# Design review of a minibinder against a DUF5615 family PIN-like protein

The target was a DUF5615 family PIN-like protein from Chloroflexota, and the sequence used may be one domain of it. The site lay mostly on loops that combined exposed aromatic rings and a proline with several acidic side chains.

Target sequence: MANPRLHLDADVSFRTLQRMSVERGHDVTRTPCEWMPFDASDEQQLLQASARGRCILTCNIGDFMRLVQIYPAHGGIVLARQNDWTLSGLIAAVDNLLTQTTAEEWPGQVRWLNDWREHTRSTSARG

Starting design, a minibinder of 93 residues: SRLEELMKKYKDPLSKQFLKALETLSKVKKLSKEDRKEQEKKIRRAARGSQDDKDDSEIYNAIAEAVGSGKGVSQAELDQYIEKVLKQIKKLQ

The two are predicted to dock like this:
């Protein structure tokens, strides 16, 4: 089983998110990087991340869901709603996602980052 | 131009992103309405990806607003943006 590899779409590509994830031993890249220019299209990001065995985290839900119809054999997509996440929440959920899944789970899959959200006492009355 | 010289000097991906946003602003009056909207969207994406650095995100949002307006900037205004961007680029070095 291989560890999953993640690419951060340009609109979630915080330097701190990538740095904290790499410090925890995860394989995380971001736009822009040496192989992905800052002005790359969503199509270019999906195809190039997929070709490198990476799933992609994005907040651009509509455009990526359209791309899935064209490229169903993509490398995996993690969706997040921009307004649902703080930076600390993103760091924690990405850590959970990368520790709890394998690389083999991701090809062709579309999953929501919310599946790996940490729950705190302040966000839920549930015991 | 001064921007062209800076773009030749700073080649790392993050510096390139900053300098390209300034180039777009410097040429905004030559852009069609459609291209201006697309460029503003791209620069706003850079701002969202920079929220862990308040100065970076504020710079990108200011540039995006100016691009979106389509009014252009004076040379003095552009020079002020260049100095703000250079401060951030030097931190990347």
């Amino acid at each position: 089983m291989a560890n999953p590899r993640l690419h951060l779409d340009a609109d979630v590509s915080f330097r701190t998110l990538q740095r904290m994830s790499v410090e925890r031993g995860h394989d995380v890249t971001r736009t822009p990087c040496e192989w992905m220019p800052f002005d790359a299209s969503d199509e270019q990001q999906l195809l190039q991340a997929s070709a490198r065995g990476r799933c992609i985290l994005t907040c651009n839900i509509g455009d990526f869901m359209r791309l899935v119809q064209i490229y169903p054999a993509h490398g995996g997509i993690v969706l997040a709603r921009q307004n649902d996440w703080t930076l600390s929440g993103l760091i924690a959920a990405v850590d959970n996602l990368l520790t709890q899944t394998t690389a083999e789970e991701w090809p062709g899959q579309v999953r929501w980052l919310n599946d790996w959200r940490e729950h705190t006492r302040s966000t839920s009355a549930r015991g | 131009s001064r921007l062209e010289e800076l773009m030749k000097k700073y080649k790392d991906p993050l510096s390139k992103q900053f300098l390209k946003a300034l180039e777009t602003l410097s040429k905004v009056k030559k852009l069609s309405k459609e291209d201006r909207k697309e460029q503003e969207k791209k620069i706003r994406r850079a701002a969202r990806g920079s929220q862990d650095d308040k100065d970076d995100s504020e710079i990108y949002n200011a540039i995006a607003e100016a691009v979106g307006s389509g009014k252009g900037v004076s040379q003095a205004e552009l020079d002020q943006y260049i100095e703000k961007v250079l401060k951030q680029i030097k931190k990347l070095q």

All structures and binding outcomes described here came from computational prediction, and none was measured.

At the start, the binder's second helix laid P13, L14, Q17 and K20 across target R15, P32, C33 and F38. Its third helix brought R45 and R48 to the acidic patch of target D9, D11 and D42, and the following loop set Q51 and D52 beside target F14 to T16. Each round was compared with the baseline, meaning the best design up to that point.

Round 1. With Q to D at position 17, the predicted interaction lost strength against the baseline. Binder Q17, in the second helix, had rested against target P32 and F38, and the variant could not be placed reliably on the target. Aspartate is shorter and charged, which may have made it a poor neighbour for those nonpolar rings.

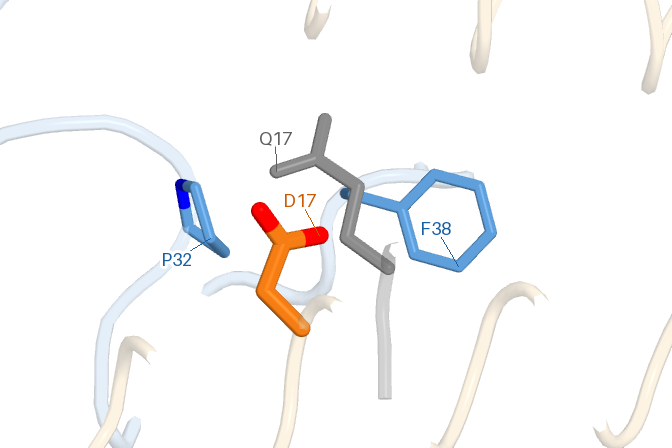
Q to D at position 17 is shown near target P32 and F38, with the old side chain gray, the new one orange and target residues blue. Here and below, any dashes link polar atoms that lie close in one sampled model; a bond that most other predictions lack is treated as absent in the text.

Round 2. The substitution was V for Q at position 17, and predicted affinity worsened greatly. No dependable complex emerged to replace the glutamine's contacts with target P32 and F38. Valine is hydrophobic, but it probably lacked the reach or the polar tip that this spot required.

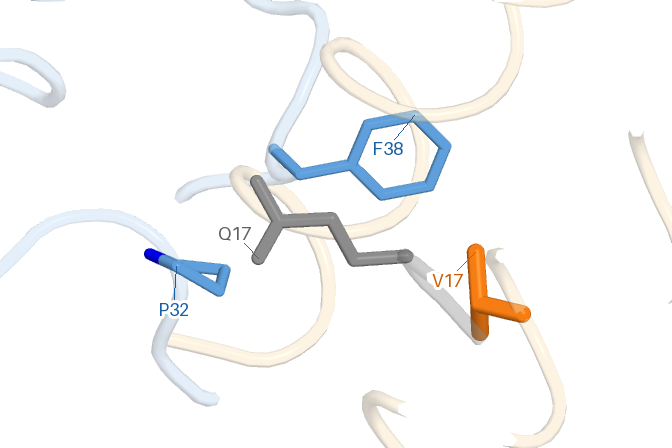
Q to V at position 17, overlaid on the earlier pose, is shown with target P32 and F38.

Round 3. In silico, P to A at position 13 sent affinity far below the baseline. Binder P13, also in the second helix, had sat against target P32 and C33, whereas the alanine variant had no clear binding mode. Proline's ring may have supplied both a close fit and a restrained backbone.

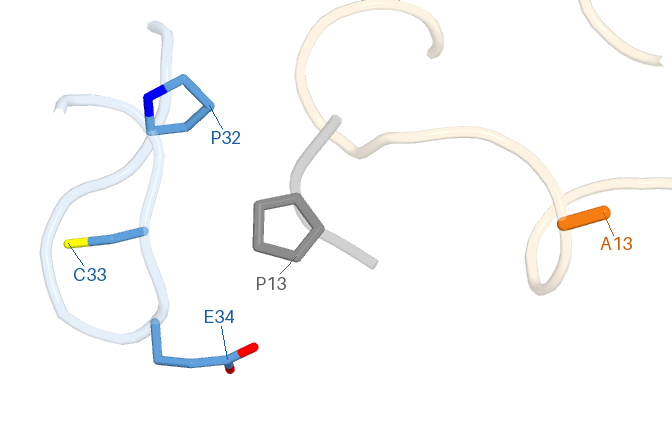
P to A at position 13, overlaid on the earlier pose, is shown with target P32, C33 and E34.

Round 4. The P to L variant at position 13 lost much of the baseline's predicted strength. Its placement was uncertain, so nothing could be said of leucine's fit against target P32 and C33. Since both small and large nonpolar replacements had fallen short, proline's shape seemed to matter more than hydrophobic bulk.

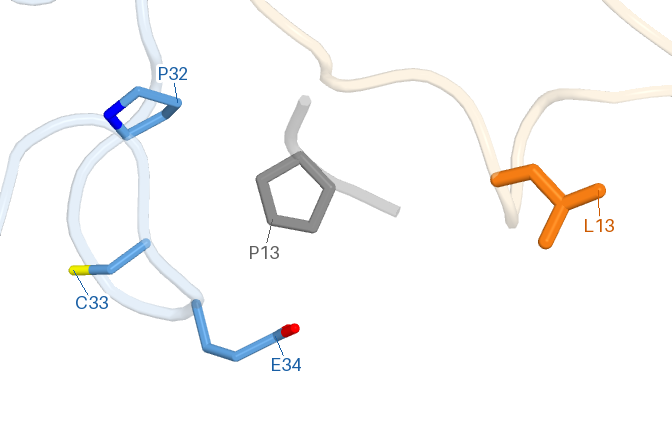
P to L at position 13, overlaid on the earlier pose, is shown with target P32, C33 and E34.

Round 5. Next came Q to I at position 17, and computed affinity worsened sharply. The glutamine's arrangement against target P32 and F38 gave way to an unresolved complex. Isoleucine's extra carbon had not made up for whatever valine lacked.

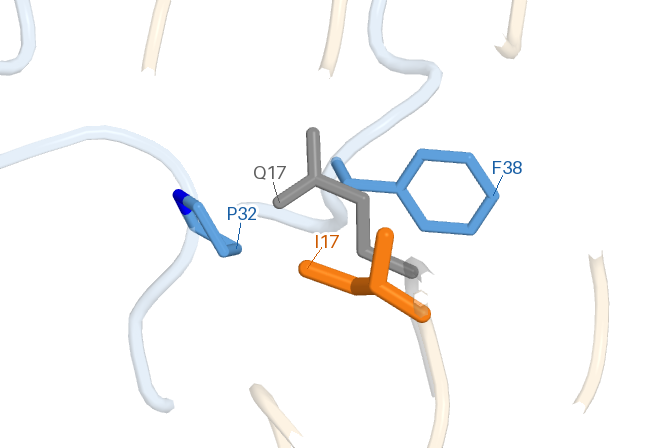
Q to I at position 17 is shown with target P32 and F38.

Round 6. After D to E at position 52, modelled affinity declined relative to the baseline. Binder D52, in the loop, had touched target F14 and T16 and hydrogen-bonded to the backbone of R15 and T16, as well as to the T16 side chain. The variant gave no trustworthy pose. Glutamate kept the charge, but its extra methylene probably put the carboxylate out of register.

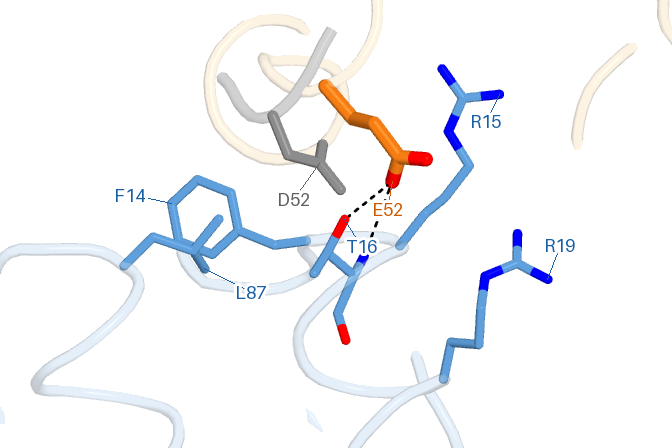
D to E at position 52 is shown with target F14, R15, T16, R19 and L87.

Round 7. With Q to G at position 51, the interaction kept roughly its predicted strength. Binder Q51 had leaned on target F14, which glycine only grazed. Binder D52 lost its hydrogen bond to the target R15 backbone and its close fit against T16, while binder K42 gained a hydrogen bond to the target D39 backbone. The glutamine appeared dispensable, but the substitution was not carried forward.

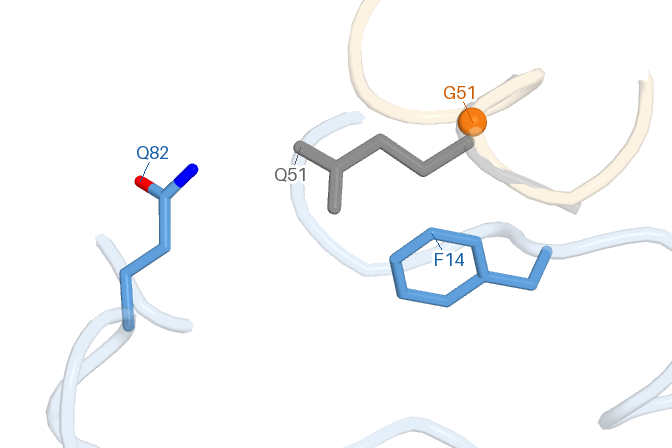
Q to G at position 51 is shown with target F14 and Q82.

Round 8. Position 17 went from Q to R, and predicted affinity worsened. No reliable complex showed whether arginine could take over the contacts with target P32 and F38. Its bulk or charge may have interfered, and length with a polar end was evidently not enough.

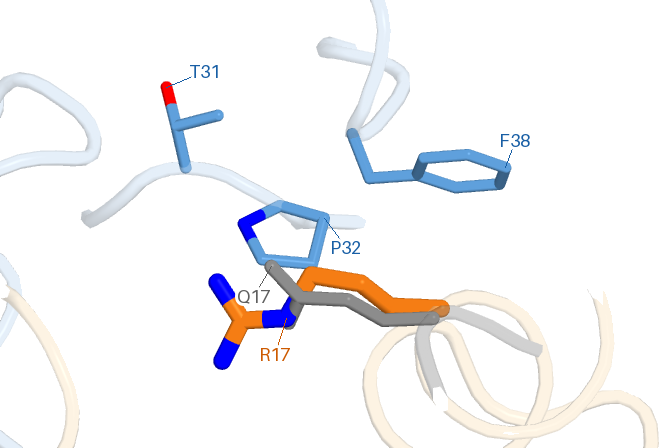
Q to R at position 17 is shown with target T31, P32 and F38.

Round 9. With T to I at position 24 and Q to R at position 39, computed affinity improved over the baseline. Neither original residue had made steady contact. Binder I24, in the second helix, now brushed target F38, and binder R39, in the third, formed a salt bridge with target D39. Binder K42 gained a hydrogen bond to the target A40 backbone, while binder R48 lost its salt bridge to target D11. The new charge pair was a plausible cause, but neither substitution was tested alone. Both entered the baseline.

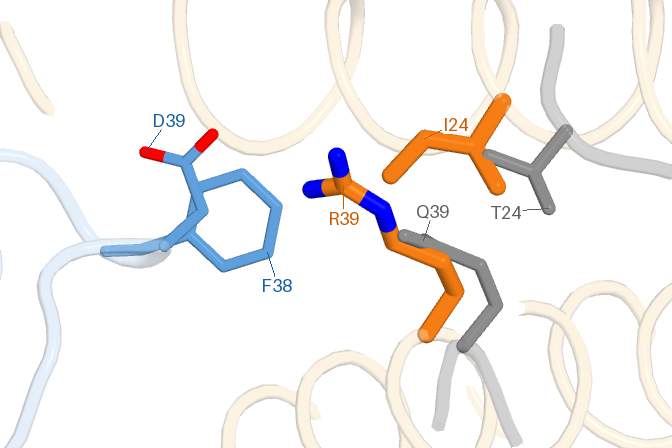
Q to R at position 39 and T to I at position 24 are shown with target F38 and D39.

Round 10. The variant with Q to M at position 17 and R to E at position 48 lost predicted strength. Binder Q17 had lain against target P32 and F38, and binder R48 against target Q82, but the new complex was uncertain. Methionine removed the amide and glutamate brought negative charge near the acidic patch, so either could have been responsible.

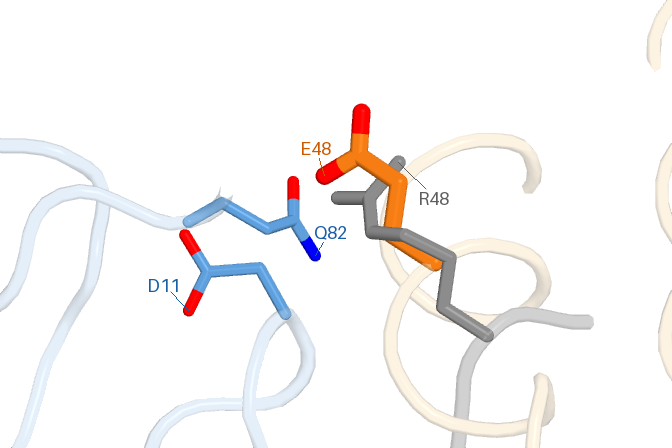
R to E at position 48 is shown with target D11 and Q82.

Round 11. For L to D at position 14, predicted affinity worsened greatly. Binder L14, in the second helix, had nestled against target R15 and P32. The substitution exchanged that nonpolar surface for a charge, and in this baseline no convincing pose resulted, leaving no new contacts to explain the drop.

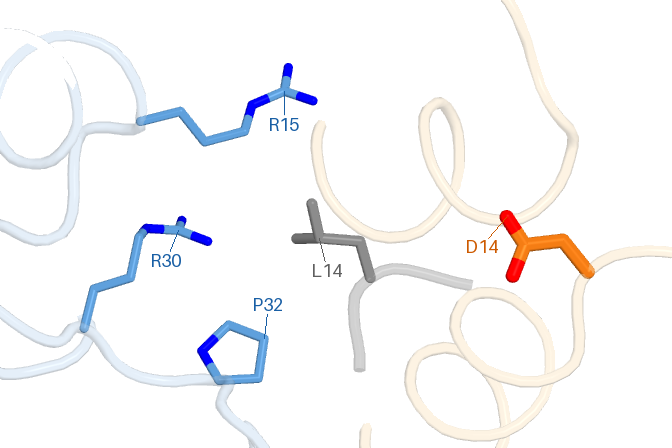
L to D at position 14, overlaid on the earlier pose, is shown with target R15, R30 and P32.

Round 12. In silico, Q to L at position 17 left affinity far below the baseline. Again, no settled arrangement replaced the contacts with target P32 and F38. Leucine is close to glutamine in size and is comfortable in helices, which suggested that the neutral polar amide itself mattered.

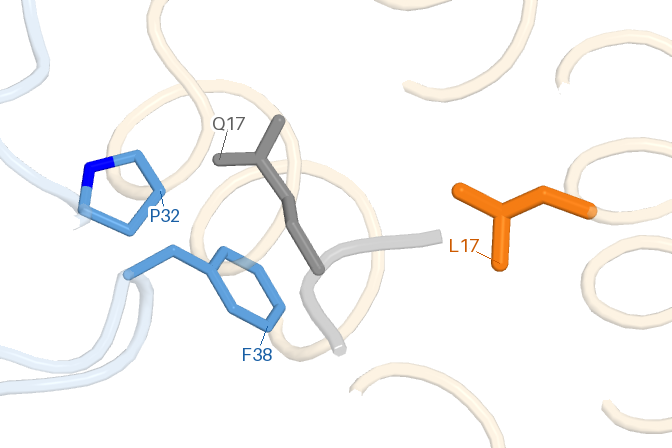
Q to L at position 17, overlaid on the earlier pose, is shown with target P32 and F38.

Round 13. Combining P to L at position 13 with R to K at position 48 cost a great deal of predicted strength. Binder P13 had touched target P32, C33 and E34, and binder R48 had touched target Q82, but the variant could not be positioned with confidence. Leucine alone had caused a large loss in round 4, so little could be concluded about lysine.

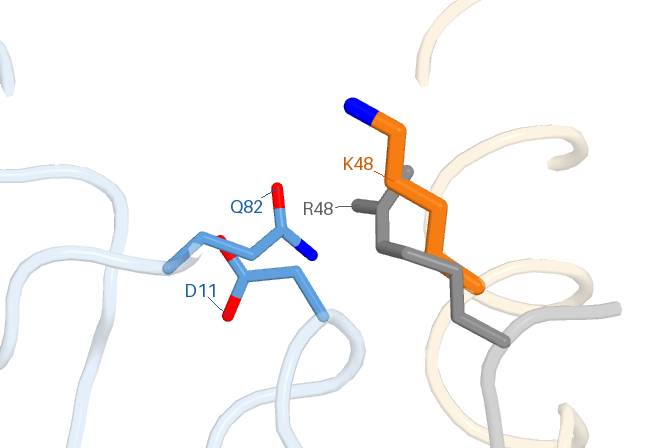
R to K at position 48 is shown with target D11 and Q82.

Round 14. The substitution was Q to R at position 88, and predicted affinity improved greatly. This position, in the binder's fifth helix, made no lasting target contact before or after. Elsewhere, binder K42 settled against target F38, binder R48 hydrogen-bonded to the target D11 backbone, and binder D52 met target R15. Binder L14 lost contact with target P32, and binder K42 and D52 lost hydrogen bonds to the backbone of target A40 and T16, respectively. The contacts did not explain so large a gain, though an indirect effect on the fold or overall charge was possible. R88 joined the baseline.

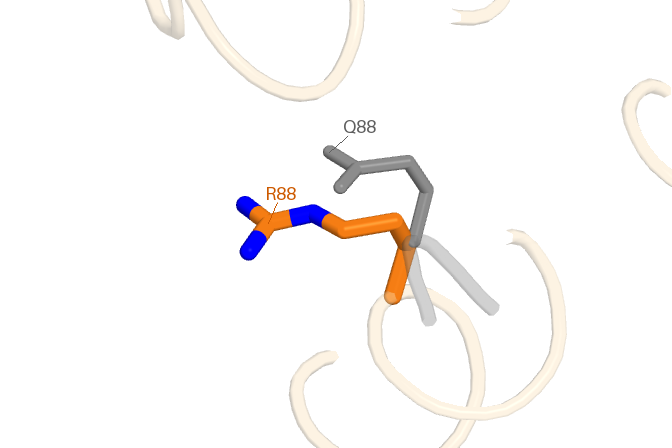
Q to R at position 88 is shown, with no target residue close enough to draw.

Round 15. With P to V at position 13 and R to S at position 45, modelled affinity declined steeply. Binder P13 had met target P32, C33 and E34, while binder R45 had lain against target D11 and formed a salt bridge with it. The variant had no credible pose. Losing either the ring or the charge could have done this, and the two effects could not be separated.

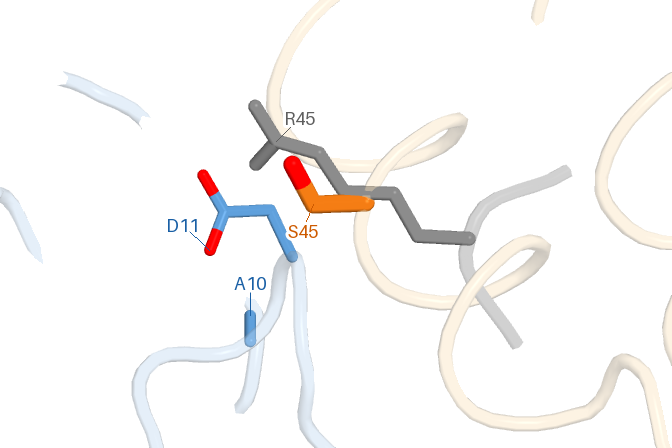
R to S at position 45 is shown with target A10 and D11.

Round 16. With L to D at position 14, now alongside R88, the predicted interaction gained strength over the baseline. Binder L14 had been touching only target R15, and D14 instead formed a salt bridge with target R30. Binder K41 paired with target D63, binder I43 reached target F38, and binder K42 regained its hydrogen bond to the target A40 backbone. Hydrogen bonds from binder K42, R48 and G49 to the backbone of target D39, D11 and R15, respectively, were lost. Only R88 distinguished this variant from that of round 11. Leucine may have become easier to replace once it had left target P32. D14 was carried forward.

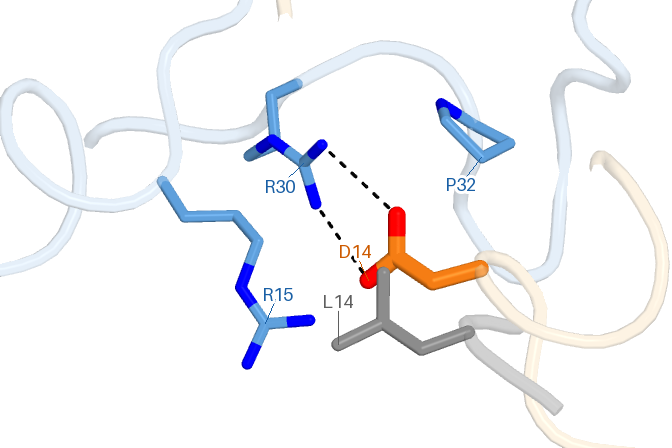
L to D at position 14 is shown with target R15, R30 and P32.

Round 17. The pair was Q to E at position 51 and L to Y at position 92, and predicted affinity was maintained. Binder position 51 only skimmed target F14 with either side chain. Binder Y92, in the fifth helix, rested on target R15 as leucine had, and binder D14 also came to touch R15. Neither the charge nor the aromatic ring brought an evident advantage, and the baseline stood.

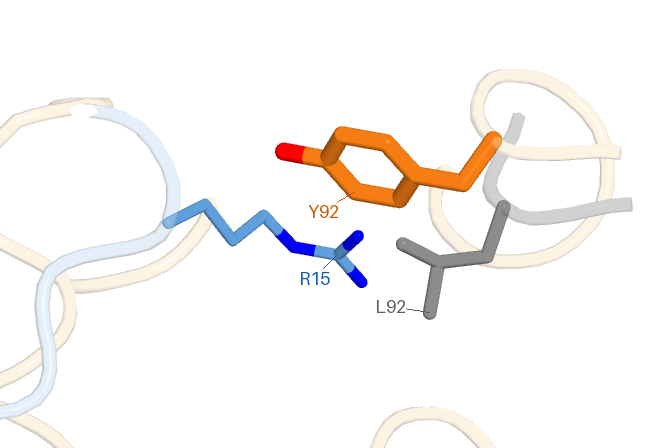
L to Y at position 92 is shown with target R15.

Round 18. In silico, K to V at position 20 lowered affinity relative to the baseline. Valine still touched target F38 from the second helix, as lysine had, but binder I43 lost contact with that ring and binder R45 with target N60. Lysine's longer chain, or its charge near target D39, may have helped seat the binder.

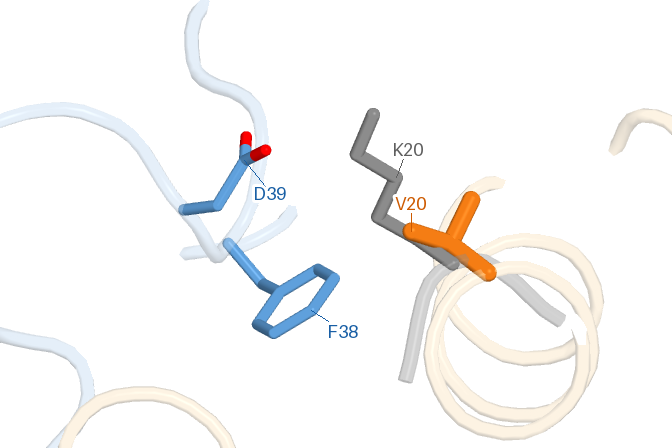
K to V at position 20 is shown with target F38 and D39.

Round 19. With M to Q at position 7 and E to K at position 38, the interaction kept about the same predicted strength. These positions, in the binder's first and third helices, had no steady contact with the target in either form. Binder R45 lost its close fit against target D11 with little apparent cost. Neither substitution was kept.

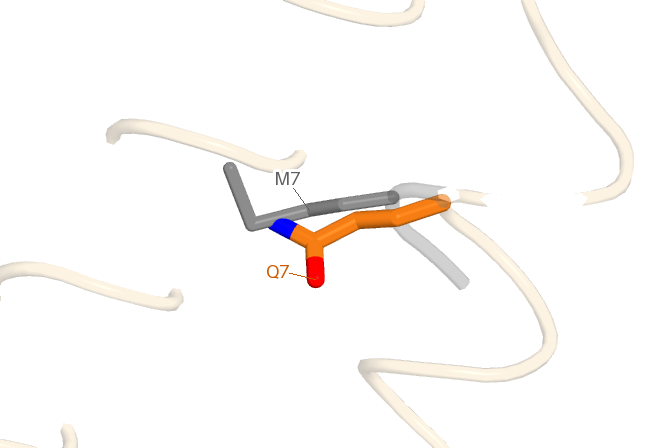
M to Q at position 7 is shown, with no target residue close enough to draw.

The best design was that of round 16, which carried L to D at position 14, T to I at position 24, Q to R at position 39 and Q to R at position 88. Its interface was modelled with confidence, and its predicted binding was far better than that of the start.

Final design: SRLEELMKKYKDPDSKQFLKALEILSKVKKLSKEDRKEREKKIRRAARGSQDDKDDSEIYNAIAEAVGSGKGVSQAELDQYIEKVLKRIKKLQ

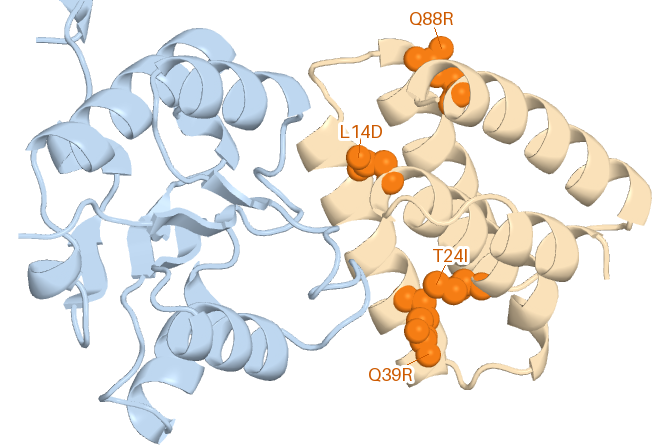
The whole final complex is shown with the target pale blue, the binder pale orange and the side chains that differ from the start as orange spheres.

For this target, the predictions favored a precise fit over the exposed rings: proline at binder position 13 against target P32 and C33, glutamine at 17 against target P32 and F38, and lysine rather than valine at 20 beside F38. They also favored a short aspartate at binder position 52, hydrogen-bonded to target R15 and T16.

The favored third helix was basic. Binder R39 paired with target D39, K41 with target D63, K42 with target D42, and R45 with target D9, D11 and D42, while binder R48 met target D11 and Q82. None of these residues was varied alone, so their individual worth remained an inference. Arginine at binder position 88 was favored despite making no steady contact, and aspartate at 14, facing target R30, was favored only with R88 present. Binder positions 7, 38, 51 and 92 tolerated the substitutions tried.

The predictions argued against replacing binder P13, putting a hydrophobic or charged side chain at 17, shortening K20 to valine or lengthening D52. With less certainty, they also argued against removing positive charge opposite the target's acidic patch.